# Nanobody substitutions against a type II toxin-antitoxin system PemK/MazF family toxin from Campylobacterales

Target sequence: MVGDIYYINMPYSDFTKSKGRPVLVFQSISKDDFLILPLTSNLSREGIKITTEDIADGSLKKDSVIIVPKLTAVDSSLIKGSKFIASLKEKSFLHVKKTLCEKLEC

Starting nanobody, numbered sequentially along the chain like the target: QVQLVESGGGLVQVGGSLRLSCVVSGSVLSLLSMGWYRQAPGKRREMVADINQYGVTIYAGSVKGRFTISRDNAKKTSYLQMNNVKPEDTGVYYCRLRDPGRYWGQGTQVTVSS

The predicted pose of the binder on its target:
Amino acid sequence: MVGDIYYINMPYSDFTKSKGRPVLVFQSISKDDFLILPLTSNLSREGIKITTEDIADGSLKKDSVIIVPKLTAVDSSLIKGSKFIASLKEKSFLHVKKTLCEKLEC
Amino acid sequence: QVQLVESGGGLVQVGGSLRLSCVVSGSVLSLLSMGWYRQAPGKRREMVADINQYGVTIYAGSVKGRFTISRDNAKKTSYLQMNNVKPEDTGVYYCRLRDPGRYWGQGTQVTVSS
């Protein structure tokens, strides 16, 4: 789970629609609470660019950006109902952790 | 050194059942998540099931309702109960441990015969 990318259906802010989005599971903090980072194929977005070179298992269809400032808490039900896409290599996931820690001053 | 040893693989008839076990040996910092992946000939390794330290489970859509992952932390063991197996379940099954790092087993062959 941690270090893995899933396709989840996230509700829009108006709660009338949901949108499928790839997310990196950054941390599981309880049985109910997960911290995630969303991905975008918009390579001009500020964040950590990932390519096939960052993937240990599974596959990522497009080069993507991990949107590090958008660390978000979600309920575990969104992860349970999701589809596995890929796992990051350990070096790549460590880079995400280090980048986030620099922003949080860990 | 951490080692993961899978067991319980073999030949099973379509619609049958099989139980896989993965025992973790060596010094681990923690048992965060334990998972099962599989690789069929000519395909990439794919996630089958995962269970984290809180008992949260996730399954591939193709196995949901047929397979059950569980763990016994005292024995440092994960289990994959495979019920109602199908020909497409044939492949090498690998266990995975996350203990801040990532570890893989050697794999165990599962063959579903018609």

All structures and effects on binding described here come from computation rather than experiment.

## Round 1: S33→V/Y54→W/R98→L

In the binder, S33 of CDR1 grazes target M1, and Y54 of CDR2 lies along target S28 to K31, hydrogen-bonding to the I29 backbone. R98 of CDR3 hydrogen-bonds to the target's V2 backbone, rests against V2 and F93, and forms a salt bridge with E90. Changing them to valine, tryptophan and leucine brings a large predicted loss, with no reliable placement on the target. Removing polar groups near M1 and V2 may contribute, but the three effects cannot be separated.

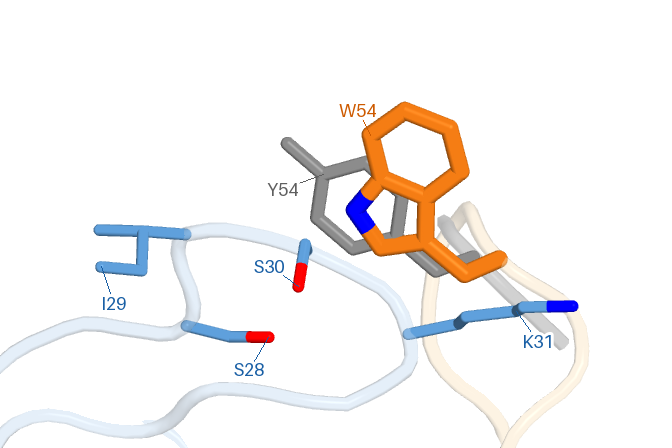
Y54→W is overlaid on the earlier pose beside target S28 to K31, with the old side chain gray, the new one orange and target residues blue. Throughout, dashed lines are the polar contacts of just the one model drawn; the text goes by what most predictions agree on, which may be fewer bonds.

## Round 2: V56→I/I58→P

Both substitutions fall in CDR2, where V56 nestles among target M1, K31, F34, S76 and K80, and I58 touches target M1 and Y6. The variant scores far below the starting design, and its pose is uncertain. Isoleucine may crowd an enclosed site, or proline may distort the backbone.

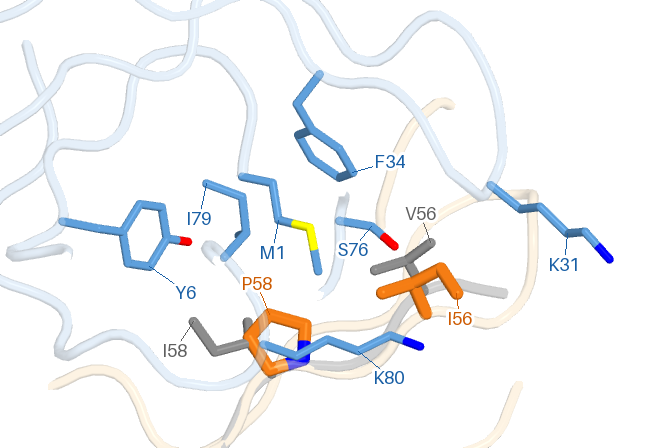
V56→I/I58→P is overlaid on the earlier pose near target M1, Y6, F34 and K80.

## Round 3: Q53→Y

Tyrosine replaces a CDR2 glutamine that only brushes target S28. The design becomes far less likely to bind, by the model, and has no dependable pose. So faint a contact does not explain the loss, although a ring might fit this turn poorly.

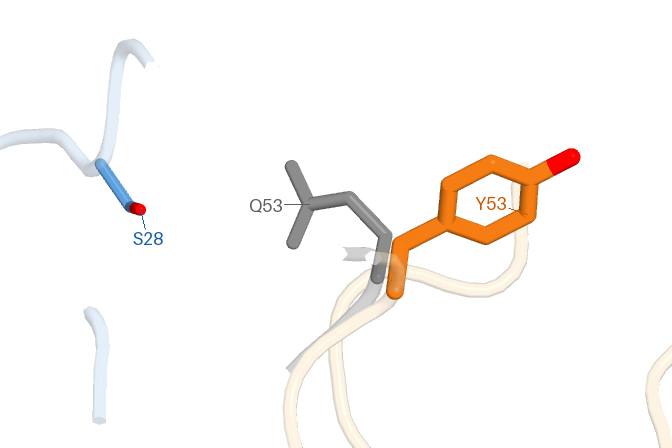
Q53→Y is overlaid on the earlier pose beside target S28.

## Round 4: R96→I

CDR3 residue R96 forms a salt bridge with target D4 and a hydrogen bond with target S87. With isoleucine there, the nanobody is predicted to bind far more weakly and cannot be placed with confidence. A short hydrocarbon side chain can make neither bond, which probably leaves D4 without a charge partner.

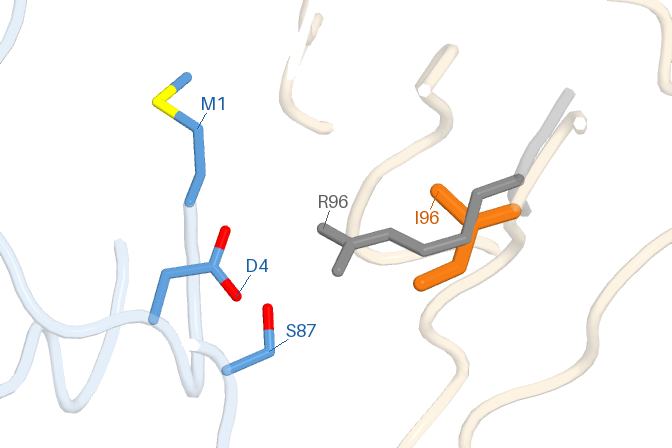
R96→I is shown with target M1, D4 and S87.

## Round 5: Q53→H/T57→Y/R96→Y

Here R96, the partner of target D4 and S87, becomes tyrosine. In CDR2, histidine replaces Q53, which skims target S28, and tyrosine replaces T57, which skims target M1 and K80. The predicted loss is large and the binding geometry unresolved. Removing the charge opposite D4 is a plausible cause, as in round 4, though the CDR2 changes may add to it.

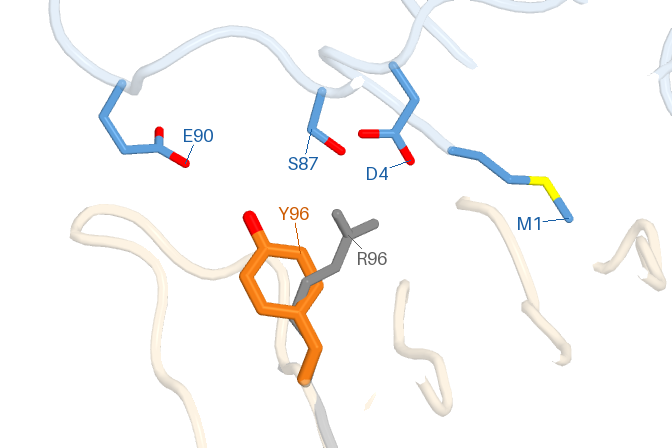
R96→Y is overlaid on the earlier pose near target M1, D4, S87 and E90.

## Round 6: Y54→R/V56→D/R98→L

Charged residues replace binder Y54, which covers target S28 to K31, and V56, which sits by target M1 and F34. Leucine replaces R98, the neighbor of target V2, E90 and F93. This combination scores far below the starting design, without a trustworthy pose. Burying aspartate beside methionine and phenylalanine could be costly, but no substitution is isolated.

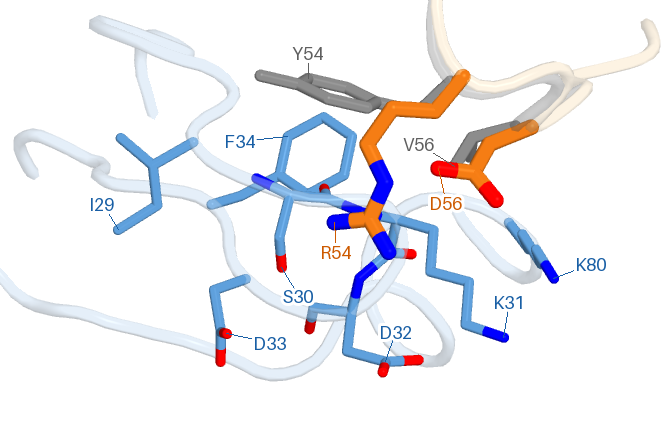
Y54→R/V56→D is overlaid on the earlier pose near target I29 to F34 and K80.

## Round 7: L31→I

Binder L31, in CDR1, has no persistent contact with the target. Exchanging it for its isomer gives a clear predicted gain, and the variant becomes the running best. I31 makes no lasting contact either, so the contacts offer no explanation; an effect on loop shape is possible.

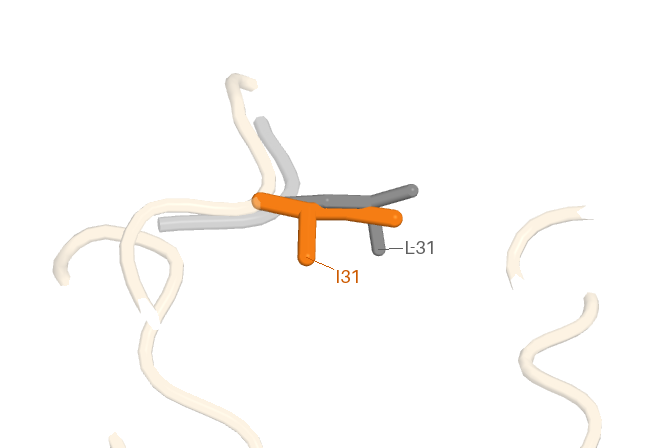
L31→I is shown with no target residue close enough to draw.

## Round 8: I31→L/Y54→W/R102→Y

Binder position 31, still clear of the target, returns to leucine, and Y54, along target S28 to K31, becomes tryptophan. Tyrosine replaces R102 of CDR3, which in the running best hydrogen-bonds to the target's L88 backbone and forms a salt bridge with E90. The variant is predicted to bind more tightly and takes over as the running best.

W54 hydrogen-bonds to target S28 and lies against I29, S30 and K31, while Y102 hydrogen-bonds to the target's V2 backbone. Binder R98 loses its own salt bridge with E90, so pairing with that glutamate appears dispensable. Either new ring could account for the gain.

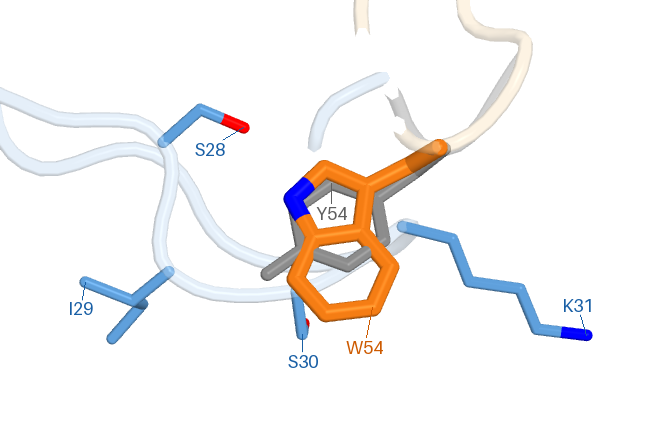
Y54→W is shown against target S28, I29, S30 and K31.

## Round 9: Y102→R

Arginine returns to binder position 102, in place of the tyrosine bonded to the target's V2 backbone. The design scores below the running best, which keeps Y102. R102 regains the hydrogen bond to target L88 and touches E90. Elsewhere, binder R44 bonds to the target's G58 backbone and I58 reaches target S82, while W54 trades its hydrogen bond with S28 for simple contact. This single reversal shows that the model prefers tyrosine, perhaps because its hydroxyl anchors CDR3 to V2.

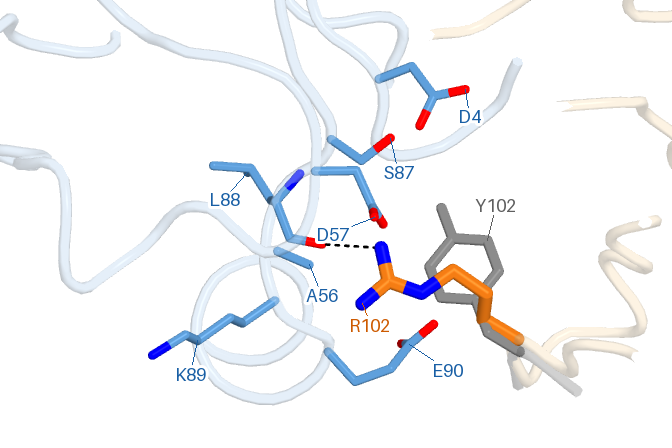
Y102→R is shown near target D4, S87, L88 and E90.

## Round 10: I51→T/T57→P/R98→Y

In CDR2, I51 glances off target M1, and T57 off M1 and K80, while R98 of CDR3 now simply leans on target V2. With threonine, proline and tyrosine in their places, the nanobody is far less likely to bind, by the model, and no firm pose emerges. The modest original contacts explain little; the first two changes might disturb the fold of CDR2.

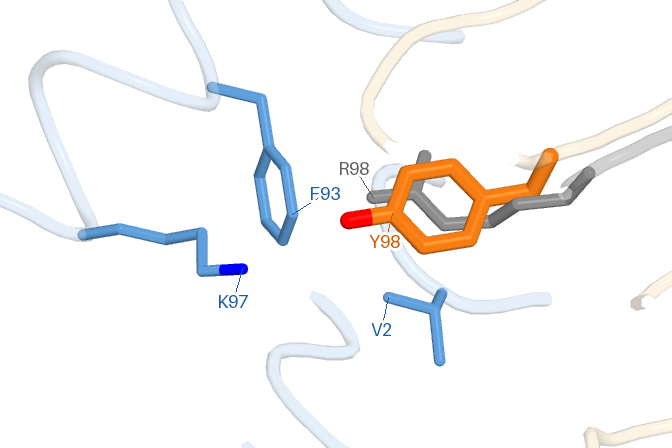
R98→Y is shown near target V2, F93 and K97.

## Round 11: S33→L/R98→Y

Leucine replaces binder S33, at the edge of target M1, and tyrosine again replaces R98, beside target V2. A large predicted loss follows, with the placement in doubt. Either side chain could be too bulky or too nonpolar for the space around the target's first residues.

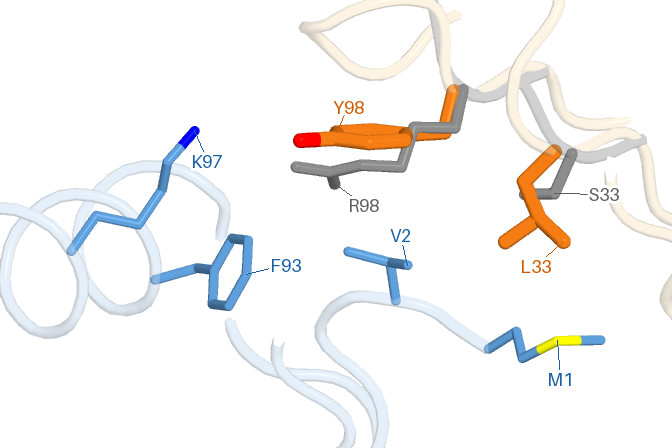
S33→L/R98→Y is shown with target M1, V2, F93 and K97.

## Round 12: D50→E/I58→A

CDR2 residue D50 touches target M1 and hydrogen-bonds to its backbone, despite the like charge of target D4 nearby. It is lengthened to glutamate, while I58, against target M1 and Y6, is trimmed to alanine. The pair scores far below the running best and yields no convincing pose. Glutamate may overshoot the backbone bond, and alanine probably gives up hydrophobic contact.

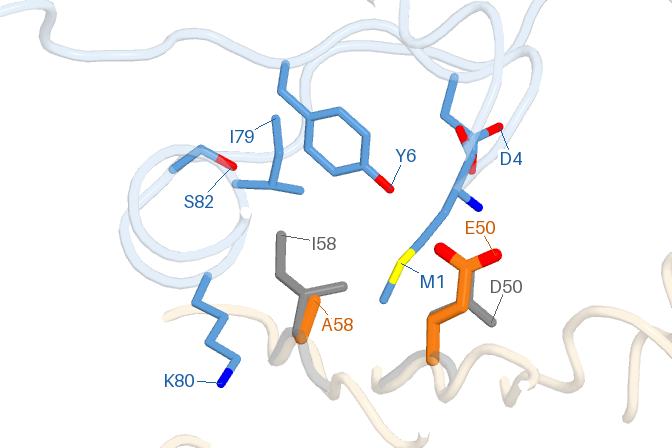
D50→E/I58→A is overlaid on the earlier pose near target M1, D4, Y6 and I79.

## Round 13: W54→Y

Binder W54, bonded to target S28 and lying along I29 to K31, reverts to tyrosine. Predicted binding is essentially unchanged, and the running best retains tryptophan. Y54 covers the same stretch and hydrogen-bonds to the I29 backbone instead. Either ring seems to suit this surface, which supports Y102 as the source of the gain in round 8.

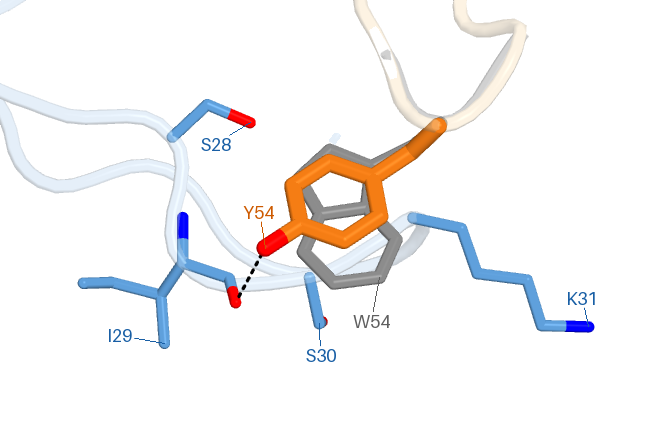
W54→Y is shown against target S28, I29, S30 and K31.

## Round 14: I58→P

Proline alone now replaces binder I58, the residue resting on target M1 and Y6. The variant is predicted to bind far more weakly, and its position on the target is uncertain. Proline shortens the hydrophobic reach and removes a backbone hydrogen-bond donor, either of which may matter. This substitution could by itself account for round 2.

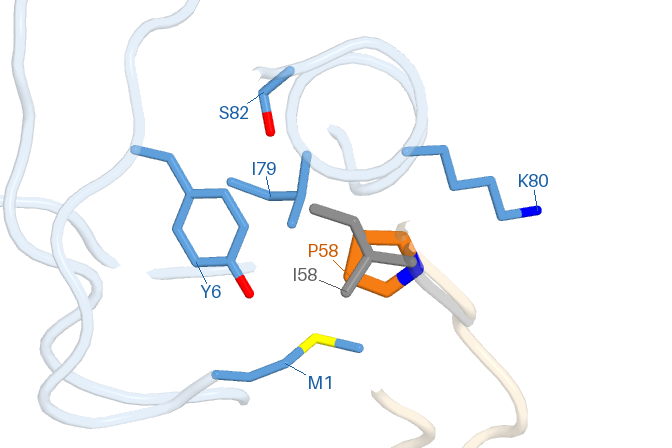
I58→P is shown with target M1, Y6, I79, K80 and S82.

## Round 15: L32→K

Lysine replaces L32, a CDR1 residue with no sustained target contact. The result falls far below the running best in score and lacks a credible pose. No lost contact explains this, though the leucine may support the loop from within.

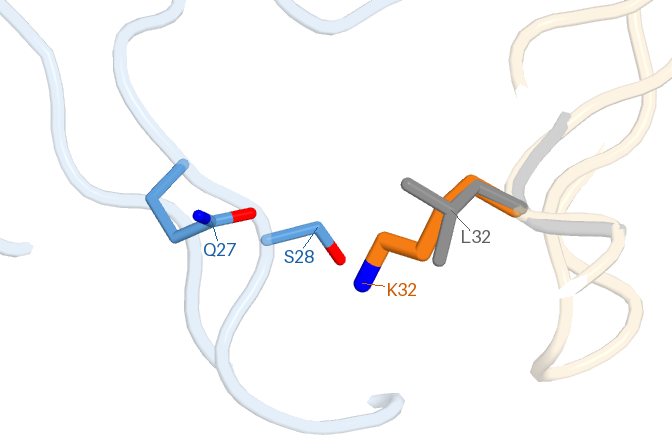
L32→K is overlaid on the earlier pose near target Q27 and S28.

## Round 16: N52→H/T57→E/R98→W

Histidine replaces N52 of CDR2, which touches target M1 and hydrogen-bonds to S28. Glutamate replaces binder T57, loosely beside target M1 and K80, and tryptophan replaces R98, against target V2. By the model, this design is much less likely to bind, and its orientation is unsettled. The new rings may crowd M1 and V2, but their individual effects are unknown.

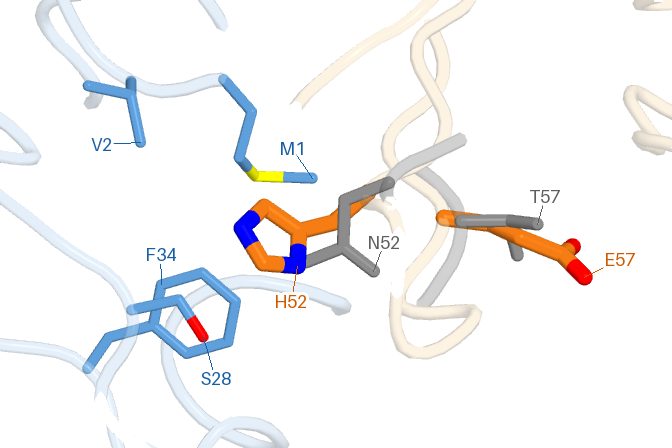
N52→H/T57→E is shown near target M1, V2, S28 and F34.

## Round 17: S33→D/G101→A

Binder S33, in marginal contact with target M1, becomes aspartate, and G101 of CDR3, just reaching target E90, becomes alanine. The predicted gain is large, and both substitutions enter the running best.

D33 rests against target M1 and hydrogen-bonds to the backbone of M1 and V2, whereas A101 still only grazes E90. Binder framework residue Y37 gains hydrogen bonds to target D4 and S87 and contact with D57. Meanwhile, binder N52 and W54 lose their bonds to S28, and R96 its bond to S87. A carboxylate suits the backbone NH groups at the start of the target chain, making D33 the likelier contributor. However, alanine might stiffen CDR3, and neither substitution is tested alone.

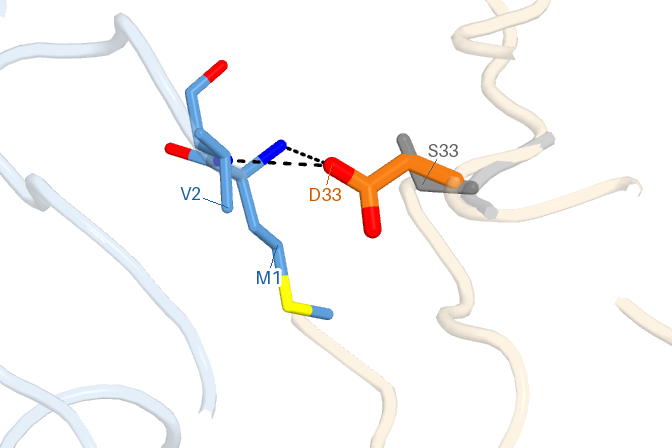
S33→D is shown beside target M1 and V2.

## Round 18: N52→R/V56→L/I58→V

Three CDR2 residues that touch target M1 change to arginine, leucine and valine. Of these, V56 also meets target K31, F34, S76 and K80, and I58 now meets Y6, I79 and S82. The variant scores far below the running best, with no well-defined pose. Larger side chains at 52 and 56 and a smaller one at 58 may together spoil the fit around M1.

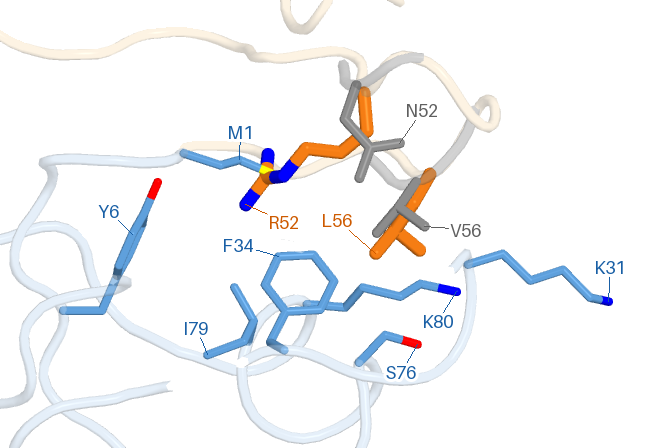
N52→R/V56→L is overlaid on the earlier pose near target M1, K31, F34 and K80.

## The final design: S33→D/Y54→W/G101→A/R102→Y

The design from round 17 is the best overall. It scores far above the starting nanobody, and its interface is predicted with confidence.

Final sequence: QVQLVESGGGLVQVGGSLRLSCVVSGSVLSLLDMGWYRQAPGKRREMVADINQWGVTIYAGSVKGRFTISRDNAKKTSYLQMNNVKPEDTGVYYCRLRDPAYYWGQGTQVTVSS

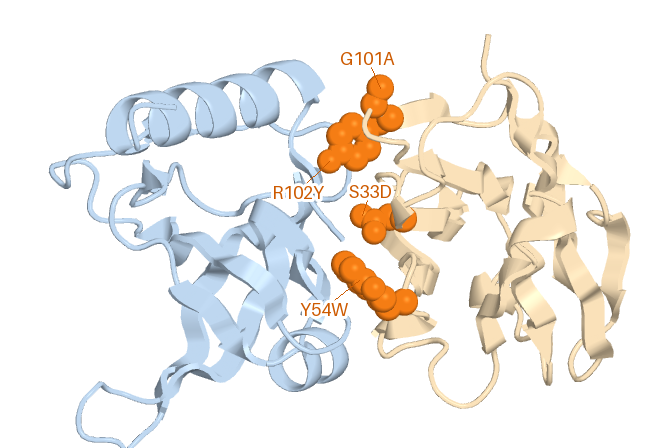
The final complex shows the target in pale blue and the binder in pale orange, with side chains that differ from the start as orange spheres.

## What the target wants from a binder

The predictions favor a binder that encloses the start of the target chain. Short acidic side chains at binder positions 33 and 50, with tyrosine at 102, hydrogen-bond to the backbone of target M1 and V2. Binder N52, V56 and I58 surround M1, the latter two supplying branched hydrophobic side chains that reach target F34 and Y6, respectively. Binder R98 lies against V2.

The model also favors arginine at binder position 96, opposite target D4, and accepts either tyrosine or tryptophan at 54, along target S28 to K31. Salt bridges to target E90 appear unnecessary. The binder's framework completes the modelled interface, although it is never varied: Y37 bonds to target D4 and S87, Y37 and M47 touch F84, and R44, R45 and W104 engage the loop at D57 and G58.

The predictions argue most directly against binder R96→I, I58→P, Q53→Y and L32→K, each a large loss on its own; the last two show that residues with little target contact can still matter. Replacements at binder positions 50, 51, 52, 56, 57 and 98, and hydrophobic residues at 33, also fare poorly, but only in combinations, so the case against each is weaker.